User: What surface does this antibody Fv cover on Yersinia enterocolitica's membrane-bound lysozyme inhibitor of C-type lysozyme?

Target: CSLVQPKNETLHYQCGGTKLTVMQDNKQDKVSLVLDGKQLTLPQVRAASGAKYSDNHYTFWSKGNTAFVERDEKVIINDCRLLTTPNDSILQGEDR

Starting Fv: VH: EVTLKESGPALVKPTQTLTLTCTFSGFSLTTPREEVGWIRQPPGKALEWLANIDHLDEKHYNPSLKNRLTISKDTSKNQVVLTMTNMDPVDTATYYCARILKNTIRVWGQGTMVTVSS VL: DIQMTQSPSSLSASVGDRVTITCLASEDLYNEVAWYQQKPGKAPKLLIYAADRLESGVPSRFSGSGSGTDYTLTISSLQPEDFATYYCQQNAYLPFTFGGGTKVEIK

The two are predicted to dock like this:
């Protein structure tokens, strides 16, 4: 794969007291995540703002460094913030 | 219970700047799904979207008006402010603020009528 | 900008009639369509979102359908409180755009 972006990117979110790991496939415009012991793969769908991925039951929707997850139109994971890498965390700690 | 209320002048002279404040309750602009926007409706005419602002302070403007519009927020006061410069009689309309959730206008304020006249 | 052509611009109907209102979009909207009801002097009220999903608290006589560029609002049995102006709106692309409205009047 010779796209400008990395083929797969693993994103780590802090969502309140829990963590969410999302594997982003920029080649196929999909994300993969594990919820309730199930592997989900959600294709990208049209949205006027943000990046929305949905399979008719689950939706992962991100804007900038934030995201949320819905199941059947109800928010099940909210207030997700993208975590920095360990190296970025060292630098960010010096900023705030 | 979600409510939004618009406040500002009812009468503005041509060329003046209009400033409208939306005060809302029942939700906060601190979570990812939440946005507040502005829509206007000239008397007897169709609705026109103006602008919205989200929890990240990301702003979107109607391109036909973007040089005239500024939107800002104060999340601690649950307020959003719209400023529109160089008002003209064709800008006479009812101005609504609204809660936008997942790109859908879900709850509208009561609206405030703004007349632009000499 | 997405053009939303709403028809008819007005119609007259009796209580109990089935009413159908159509919006045609200049591009595929992927079901990102909402329908609003507006009574004179009042703010619009959301009826239908995502083309066919009924907003909470809205009577079941209202329904939405359509796909691609063609979307329809149906009132299965018109009630006295349904005499109002109806607007479609696309939320697939910025700027959000609205249809011109359909005024539903008593016959």
């Amino acid at each position: 794969c010779s796209l400008v972006q990395p083929k797969n990117e693993t994103l780590h979110y802090q969502c309140g007291g829990t963590k969410l790991t999302v594997m982003q496939d920029n080649k196929q415009d999909k994300v993969s995540l594990v919820l309730d012991g199930k592997q989900l793969t959600l294709p990208q769908v049209r949205a006027a703002s943000g990046a929305k991925y949905s399979d008719n039951h689950y939706t992962f929707w991100s804007k900038g460094n934030t995201a949320f997850v819905e199941r059947d139109e109800k928010v099940i994971i909210n207030d997700c913030r993208l975590l920095t890498t360990p190296n970025d965390s060292i630098l960010q700690g010096e900023d705030r | 219970e979600v409510t939004l209320k618009e406040s500002g002048p009812a009468l503005v002279k041509p060329t003046q700047t209009l400033t409208l404040t939306c005060t809302f309750s029942g939700f906060s602009l601190t979570t990812p799904r939440e946005e507040v926007g502005w829509i206007r409706q000239p008397p007897g005419k169709a609705l026109e979207w103006l602008a919205n602002i989200d929890h990240l302070d990301e702003k979107h403007y109607n391109p036909s008006l973007k040089n005239r519009l500024t939107i800002s927020k104060d999340t601690s006061k649950n307020q959003v402010v719209l400023t529109m410069t160089n008002m003209d009689p064709v800008d006479t309309a009812t101005y609504y603020c609204a809660r936008i959730l997942k790109n859908t206008i879900r709850v509208w304020g009561q609206g405030t009528m703004v007349t632009v006249s000499s | 900008d997405i053009q939303m052509t709403q028809s008819p611009s007005s119609l007259s109907a009796s209580v109990g009639d089935r009413v159908t209102i159509t919006c045609l979009a200049s591009e595929d909207l992927y079901n990102e369509v909402a329908w609003y009801q507006q009574k004179p002097g009042k703010a619009p009220k959301l009826l239908i979102y995502a083309a066919d999903r009924l907003e909470s608290g809205v009577p079941s006589r209202f329904s939405g359908s359509g796909s691609g560029t063609d979307y329809t609002l149906t009132i299965s049995s018109l009630q006295p409180e349904d005499f109002a102006t109806y607007y479609c709106q696309q939320n697939a692309y910025l700027p959000f755009t609205f249809g011109g409205g359909t005024k539903v009047e008593i016959k």

Reply: It covers strands bearing aromatic Trp61 and Phe68 and charged Lys63 and Glu70, plus loops carrying Arg46, Ala48 and Glu73. All structures and binding outcomes here are computed, not measured. Binder residues carry VH or VL, the rest are the target's, and numbering is sequential along each chain.

User: Is VH p.Thr31Asn + VH p.Arg33Ala + VL p.Leu94Tyr worth keeping? The threonine grazes Asp79, the arginine contacts Phe68, Val75 and Glu70, and the leucine meets Ala48.

Reply: Yes, predicted binding improves, making this the running best. VH Ala33 keeps Phe68 without the Glu70 salt bridge, VH Asn31 grazes Asn78 and Asp79, and VL Tyr94 keeps Ala48. A new backbone hydrogen bond from VH Pro32 to Lys63 may help.

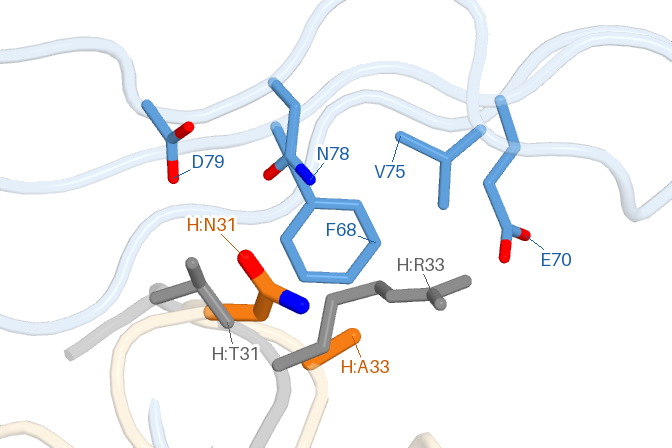
VH p.Arg33Ala + VH p.Thr31Asn near Phe68 and Asp79, with old side chains gray, new ones orange and target residues blue. The close-ups each come from a single predicted structure, whose polar contacts are dashed; some don't hold up in repeat predictions, and the text doesn't count them.

User: What's the outcome of VH p.Leu56Asn + VH p.Asn103Ser + VL p.Tyr94Leu? The old residues touch Lys63, Ser49/Trp61 and Ala48, respectively.

Reply: A predicted reduction. VH Ser103 keeps Trp61 but loses the Ser49 hydrogen bond, and VH Asn56 only skims Lys63. Either loss could matter.

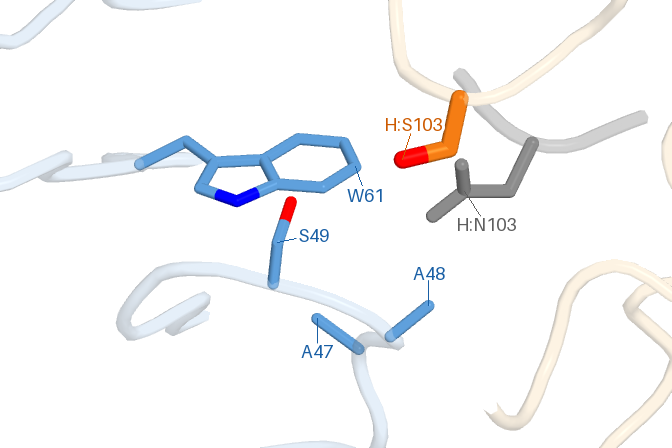
VH p.Asn103Ser near Ser49 and Trp61.

User: True or false: VH p.His55Tyr + VL p.Tyr49His + VL p.Tyr93Val changes binding little. These sites touch Lys63/Thr66, Glu73 and Arg46.

Reply: False; modelled binding deteriorates. VL His49 still bonds to Glu73, but VH Tyr55 loses the Thr66 hydrogen bond and VL Val93 hardly reaches Arg46, suggesting a looser fit.

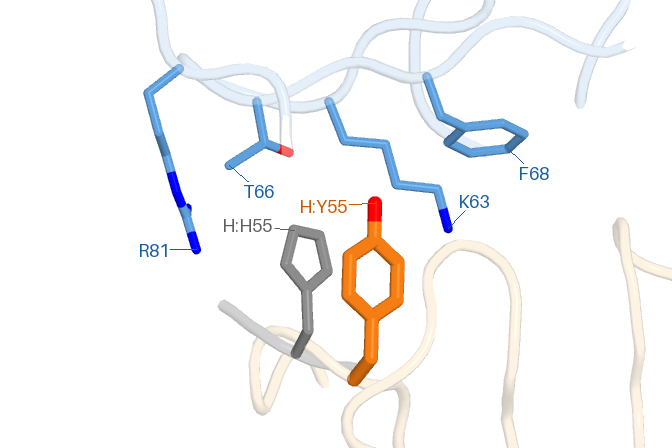
VH p.His55Tyr near Lys63 and Thr66.

User: Would VH p.Thr30Ser + VH p.Pro32Gly + VL p.Phe96Leu be worth adopting? The threonine grazes Asp79/Arg81, the proline lies against Thr66/Phe68/Asp79, and the phenylalanine meets Ala48.

Reply: No, predicted binding falls sharply. No reliable pose emerges to explain it, though glycine may loosen the loop.

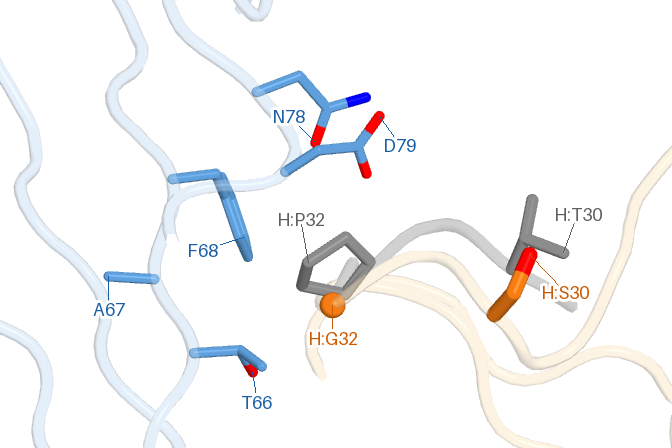
VH p.Pro32Gly + VH p.Thr30Ser near Phe68 and Asp79.

User: What comes of VH p.Pro32Gln + VH p.Ala33Tyr + VL p.Tyr93Glu? Both VH sites touch Phe68; the VL site touches Arg46.

Reply: A slight predicted reduction. VH Gln32 hydrogen-bonds to the target's backbone, VH Tyr33 bonds to Asn78, and VL Glu93 pairs with Arg46. Burying polar groups may cost more than these bonds repay.

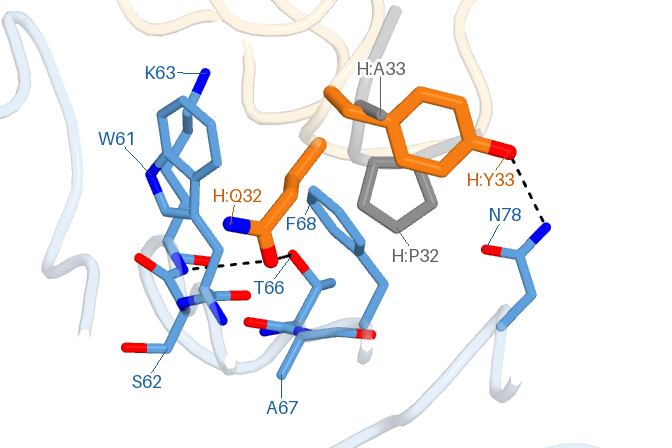
VH p.Pro32Gln + VH p.Ala33Tyr near Lys63, Phe68 and Asn78.

User: True or false: VH p.Pro32Leu + VH p.Leu56Ser + VL p.Tyr49Arg makes little difference. The originals contact Thr66/Phe68, Lys63 and Glu73.

Reply: False; computed binding weakens. VH Leu32 still packs and VL Arg49 pairs with Glu73, but VH Ser56 loses contact and VH His55 loses its Thr66 bond, plausibly weakening that patch.

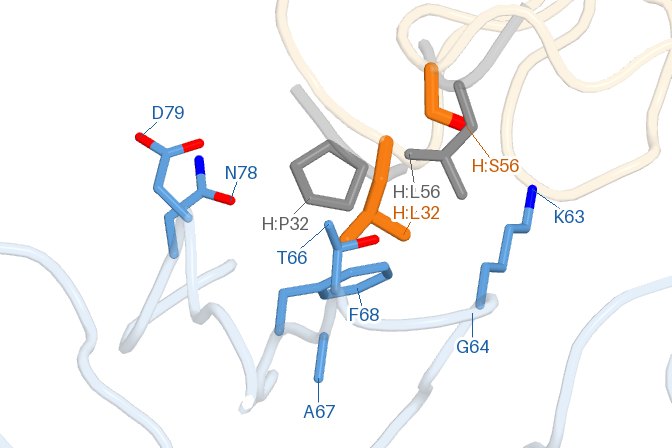
VH p.Pro32Leu + VH p.Leu56Ser near Lys63 and Thr66.

User: Is VH p.Thr30Asn + VH p.Pro32Leu + VL p.Asn91Phe worth keeping? The proline rests on Thr66/Phe68, while the others brush Asp79/Arg81 and Ala48.

Reply: No, expected binding drops steeply, with no dependable pose. Crowding by the larger side chains is only a guess.

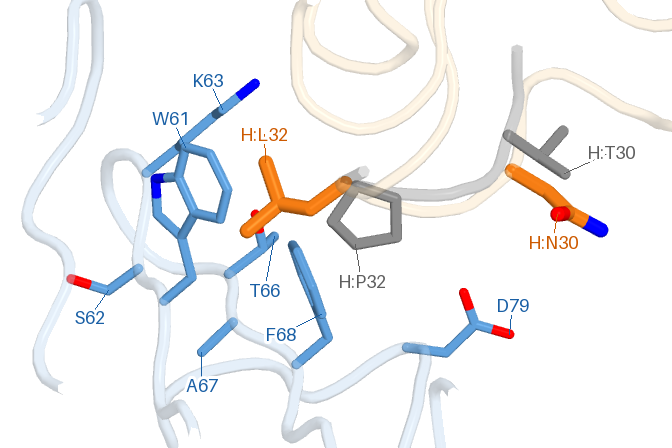
VH p.Pro32Leu + VH p.Thr30Asn near Thr66 and Asp79.

User: What results from VL p.Glu32Tyr + VL p.Tyr49Arg + VL p.Phe96Met? These sites contact Lys52, Glu73 and Ala48.

Reply: A large predicted reduction. The new contacts are uncertain, but removing the acid paired with Lys52 may contribute.

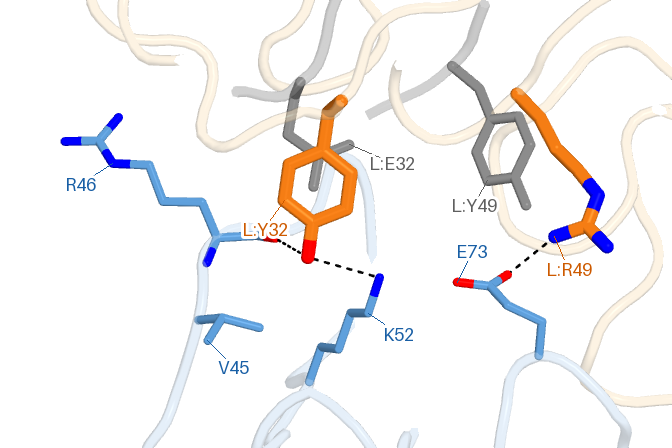
VL p.Glu32Tyr + VL p.Tyr49Arg near Lys52 and Glu73.

User: True or false: VH p.Leu56Asn + VH p.Lys102His + VL p.Ala92Tyr changes little. The leucine touches Lys63, the lysine Trp61/Phe68/Glu70, and the alanine's backbone Arg46.

Reply: False; predicted binding deteriorates greatly. The complex is too uncertain to blame any one swap.

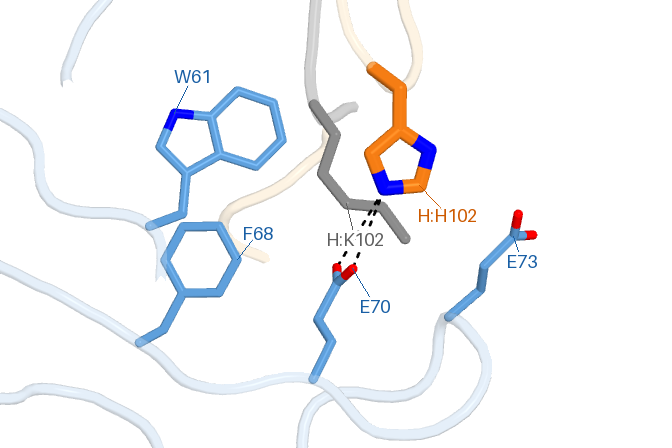
VH p.Lys102His near Trp61, Phe68 and Glu70.

User: Would VH p.Ala33Trp + VL p.Arg53Leu + VL p.Tyr93Asp be worth adopting? The current partners are Phe68, Glu73 and Arg46.

Reply: Probably not; modelled binding likely declines. VH Trp33 reaches Trp61 but may displace VH Pro32 from Phe68. VL Leu53 touches Glu73 without a salt bridge, and VL Asp93 only grazes Arg46.

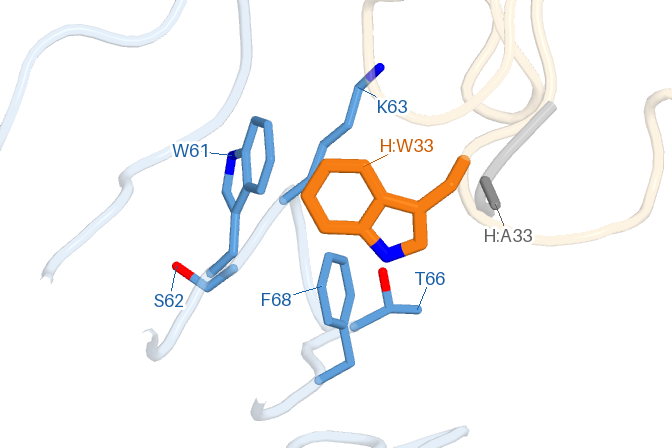
VH p.Ala33Trp near Trp61 and Phe68, with the old binder overlaid on the new pose.

User: What's the outcome of VH p.Asn31Arg + VH p.Leu56Asn + VL p.Tyr93Asp? The asparagine brushes Asn78/Asp79; the others rest against Lys63 and Arg46.

Reply: A predicted reduction. VH Arg31 pairs with Asp79 and VH Asn56 bonds to Lys63's backbone. Reduced packing against Lys63 and Arg46, plus a lost Lys52 salt bridge, may outweigh that.

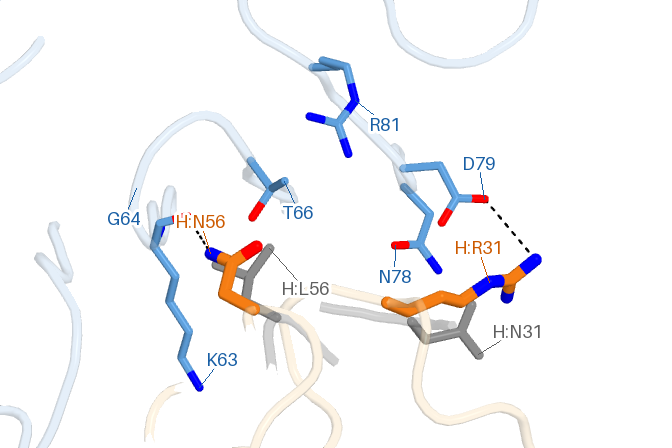
VH p.Leu56Asn + VH p.Asn31Arg near Lys63 and Asp79.

User: True or false: VH p.Asn103Asp + VL p.Arg53Lys + VL p.Phe96Trp changes little. These sites touch Ser49/Trp61, Glu73 and Ala48.

Reply: True of predicted binding, so the running best stands. VH Asp103 adds a Lys63 salt bridge, VL Lys53 keeps Glu73, and VL Trp96 skims Ala48. Other contacts with Lys63 disappear, perhaps cancelling the gain.

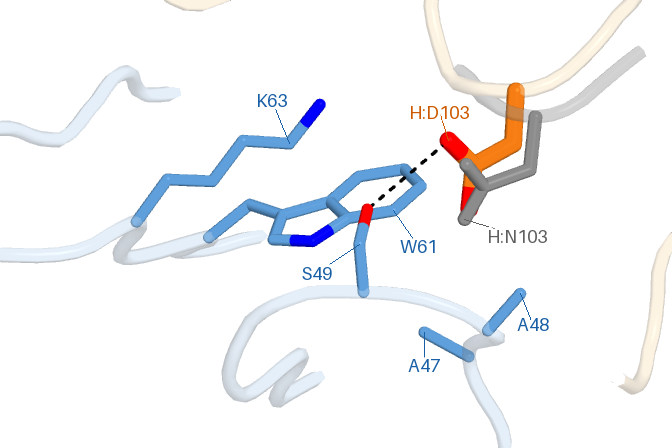
VH p.Asn103Asp near Ser49, Trp61 and Lys63.

User: Is VH p.Glu35Asp + VH p.Lys102Gly + VL p.Val33Leu worth keeping? The glutamate pairs with Lys63, the lysine lies on Trp61/Phe68 and pairs with Glu70, and the valine has no steady partner.

Reply: Yes, predicted binding improves greatly, giving a new running best. VH Asp35 keeps the Lys63 bridge, VH Gly102 merely brushes the aromatics, and VL Leu33 stays off the target. Shorter VH side chains may let VH Asn31 and VH Pro32 settle against Asn78, though no swap is isolated.

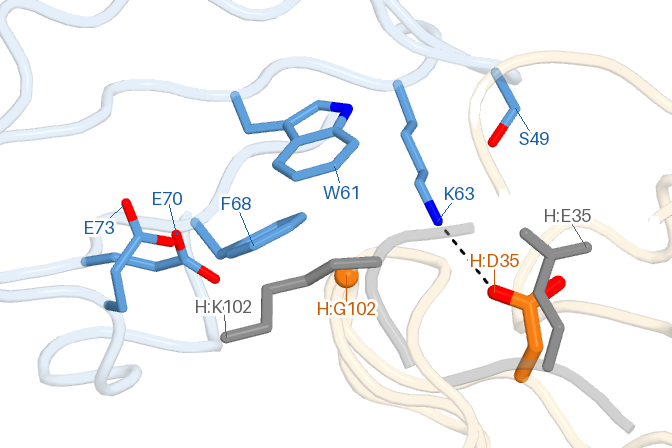
VH p.Lys102Gly + VH p.Glu35Asp near Trp61, Lys63 and Glu70.

User: What comes of VH p.His60Glu + VL p.Tyr93Glu + VL p.Tyr94Leu? The histidine grazes Ser49; the tyrosines cover Arg46 and Ala48.

Reply: A large computed reduction. VL Glu93 pairs with Arg46, but VL Leu94 scarcely reaches Ala48 and VH Glu60 makes no steady contact. Lost aromatic packing may be responsible.

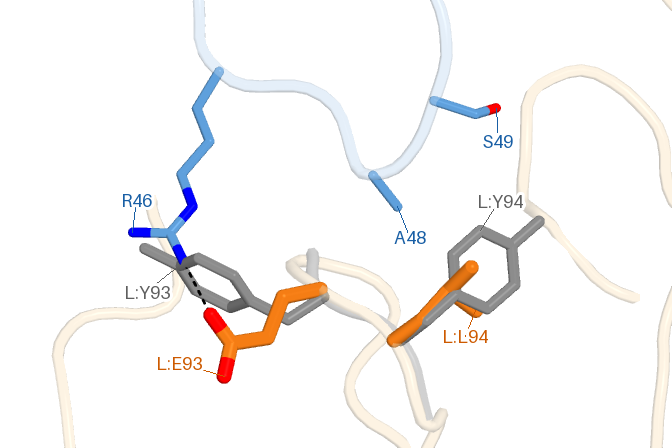
VL p.Tyr93Glu + VL p.Tyr94Leu near Arg46 and Ala48.

User: True or false: VH p.Glu34Asp, at a site hydrogen-bonded to Asn78, changes little.

Reply: False, narrowly; predicted binding improves slightly, and this becomes the running best. The Asn78 bond persists, perhaps at less cost in flexibility with the shorter acid.

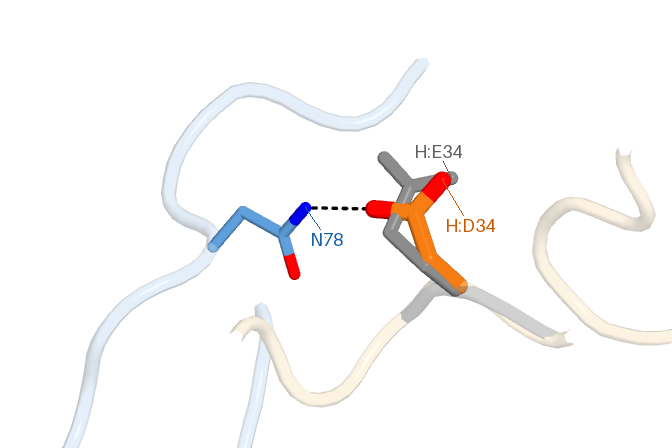
VH p.Glu34Asp near Asn78.

User: Would VH p.Ala33Thr + VH p.Leu56Asp + VH p.His60Leu be worth adopting? The alanine contacts Phe68/Val75/Asn78, the leucine meets Lys63, and the histidine grazes Ser49.

Reply: No, modelled binding falls sharply, without a trustworthy pose. Branched threonine might crowd its site, but this round cannot show that.

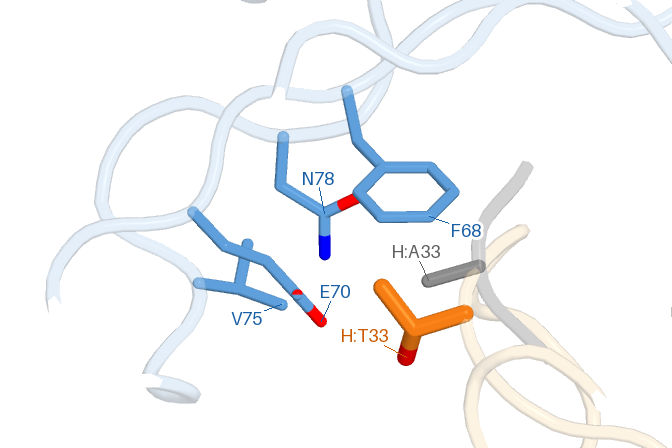
VH p.Ala33Thr near Phe68, Val75 and Asn78.

User: What's the outcome of VH p.Leu101Glu, where the leucine rests on Val75?

Reply: No meaningful predicted shift, so the leucine stays. Glutamate also lies against Val75, suggesting its carbon stem suffices.

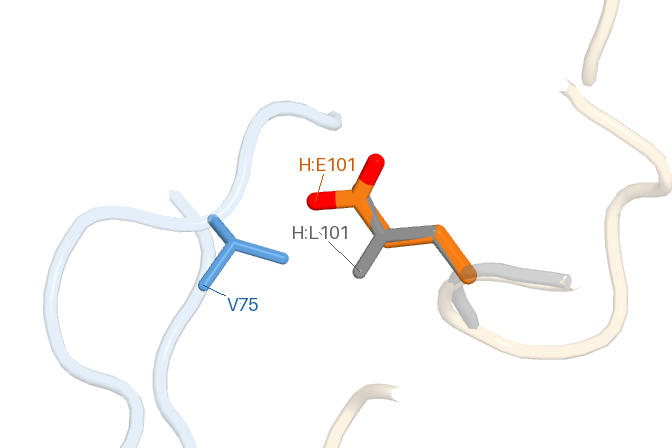
VH p.Leu101Glu near Val75.

User: Which design is best overall, and what does this target want?

Reply: The best carries VH p.Thr31Asn + VH p.Arg33Ala + VH p.Glu34Asp + VH p.Glu35Asp + VH p.Lys102Gly + VL p.Val33Leu + VL p.Leu94Tyr. It is predicted to bind far better than the start, with a moderately confident interface.

Its sequence: VH: EVTLKESGPALVKPTQTLTLTCTFSGFSLTNPADDVGWIRQPPGKALEWLANIDHLDEKHYNPSLKNRLTISKDTSKNQVVLTMTNMDPVDTATYYCARILGNTIRVWGQGTMVTVSS VL: DIQMTQSPSSLSASVGDRVTITCLASEDLYNELAWYQQKPGKAPKLLIYAADRLESGVPSRFSGSGSGTDYTLTISSLQPEDFATYYCQQNAYYPFTFGGGTKVEIK

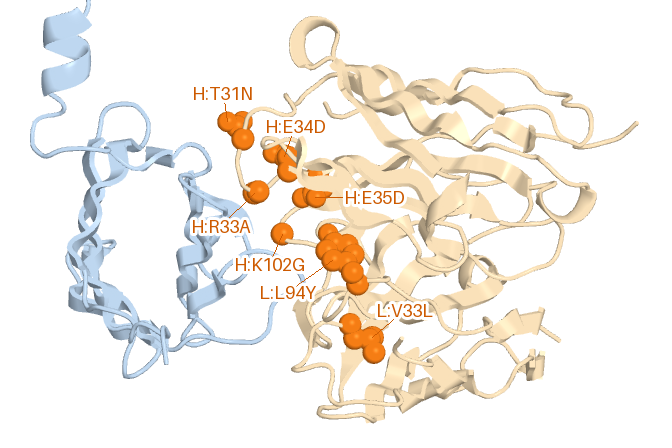
The whole complex, with the target pale blue, the binder pale orange and changed side chains as orange spheres.

The predictions favor compact VH residues: Pro32 and Ala33 of VH against Phe68, VH Asp34 bonding to Asn78, VH Asp35 pairing with Lys63, and VH Gly102 beside the aromatics. They also favor keeping VH His55 and VH Leu56 around Thr66 and Lys63, a hydrogen-bonding partner for Ser49 at VH position 103, acidic VL Glu32 at Lys52, and aromatic VL Tyr93 and VL Tyr94 over Arg46 and Ala48.

They argue against replacing VH Pro32, enlarging VH Ala33, making VH Leu56 polar, or trading VL Tyr93 for an acid. Most swaps come in groups, so these preferences remain inferences.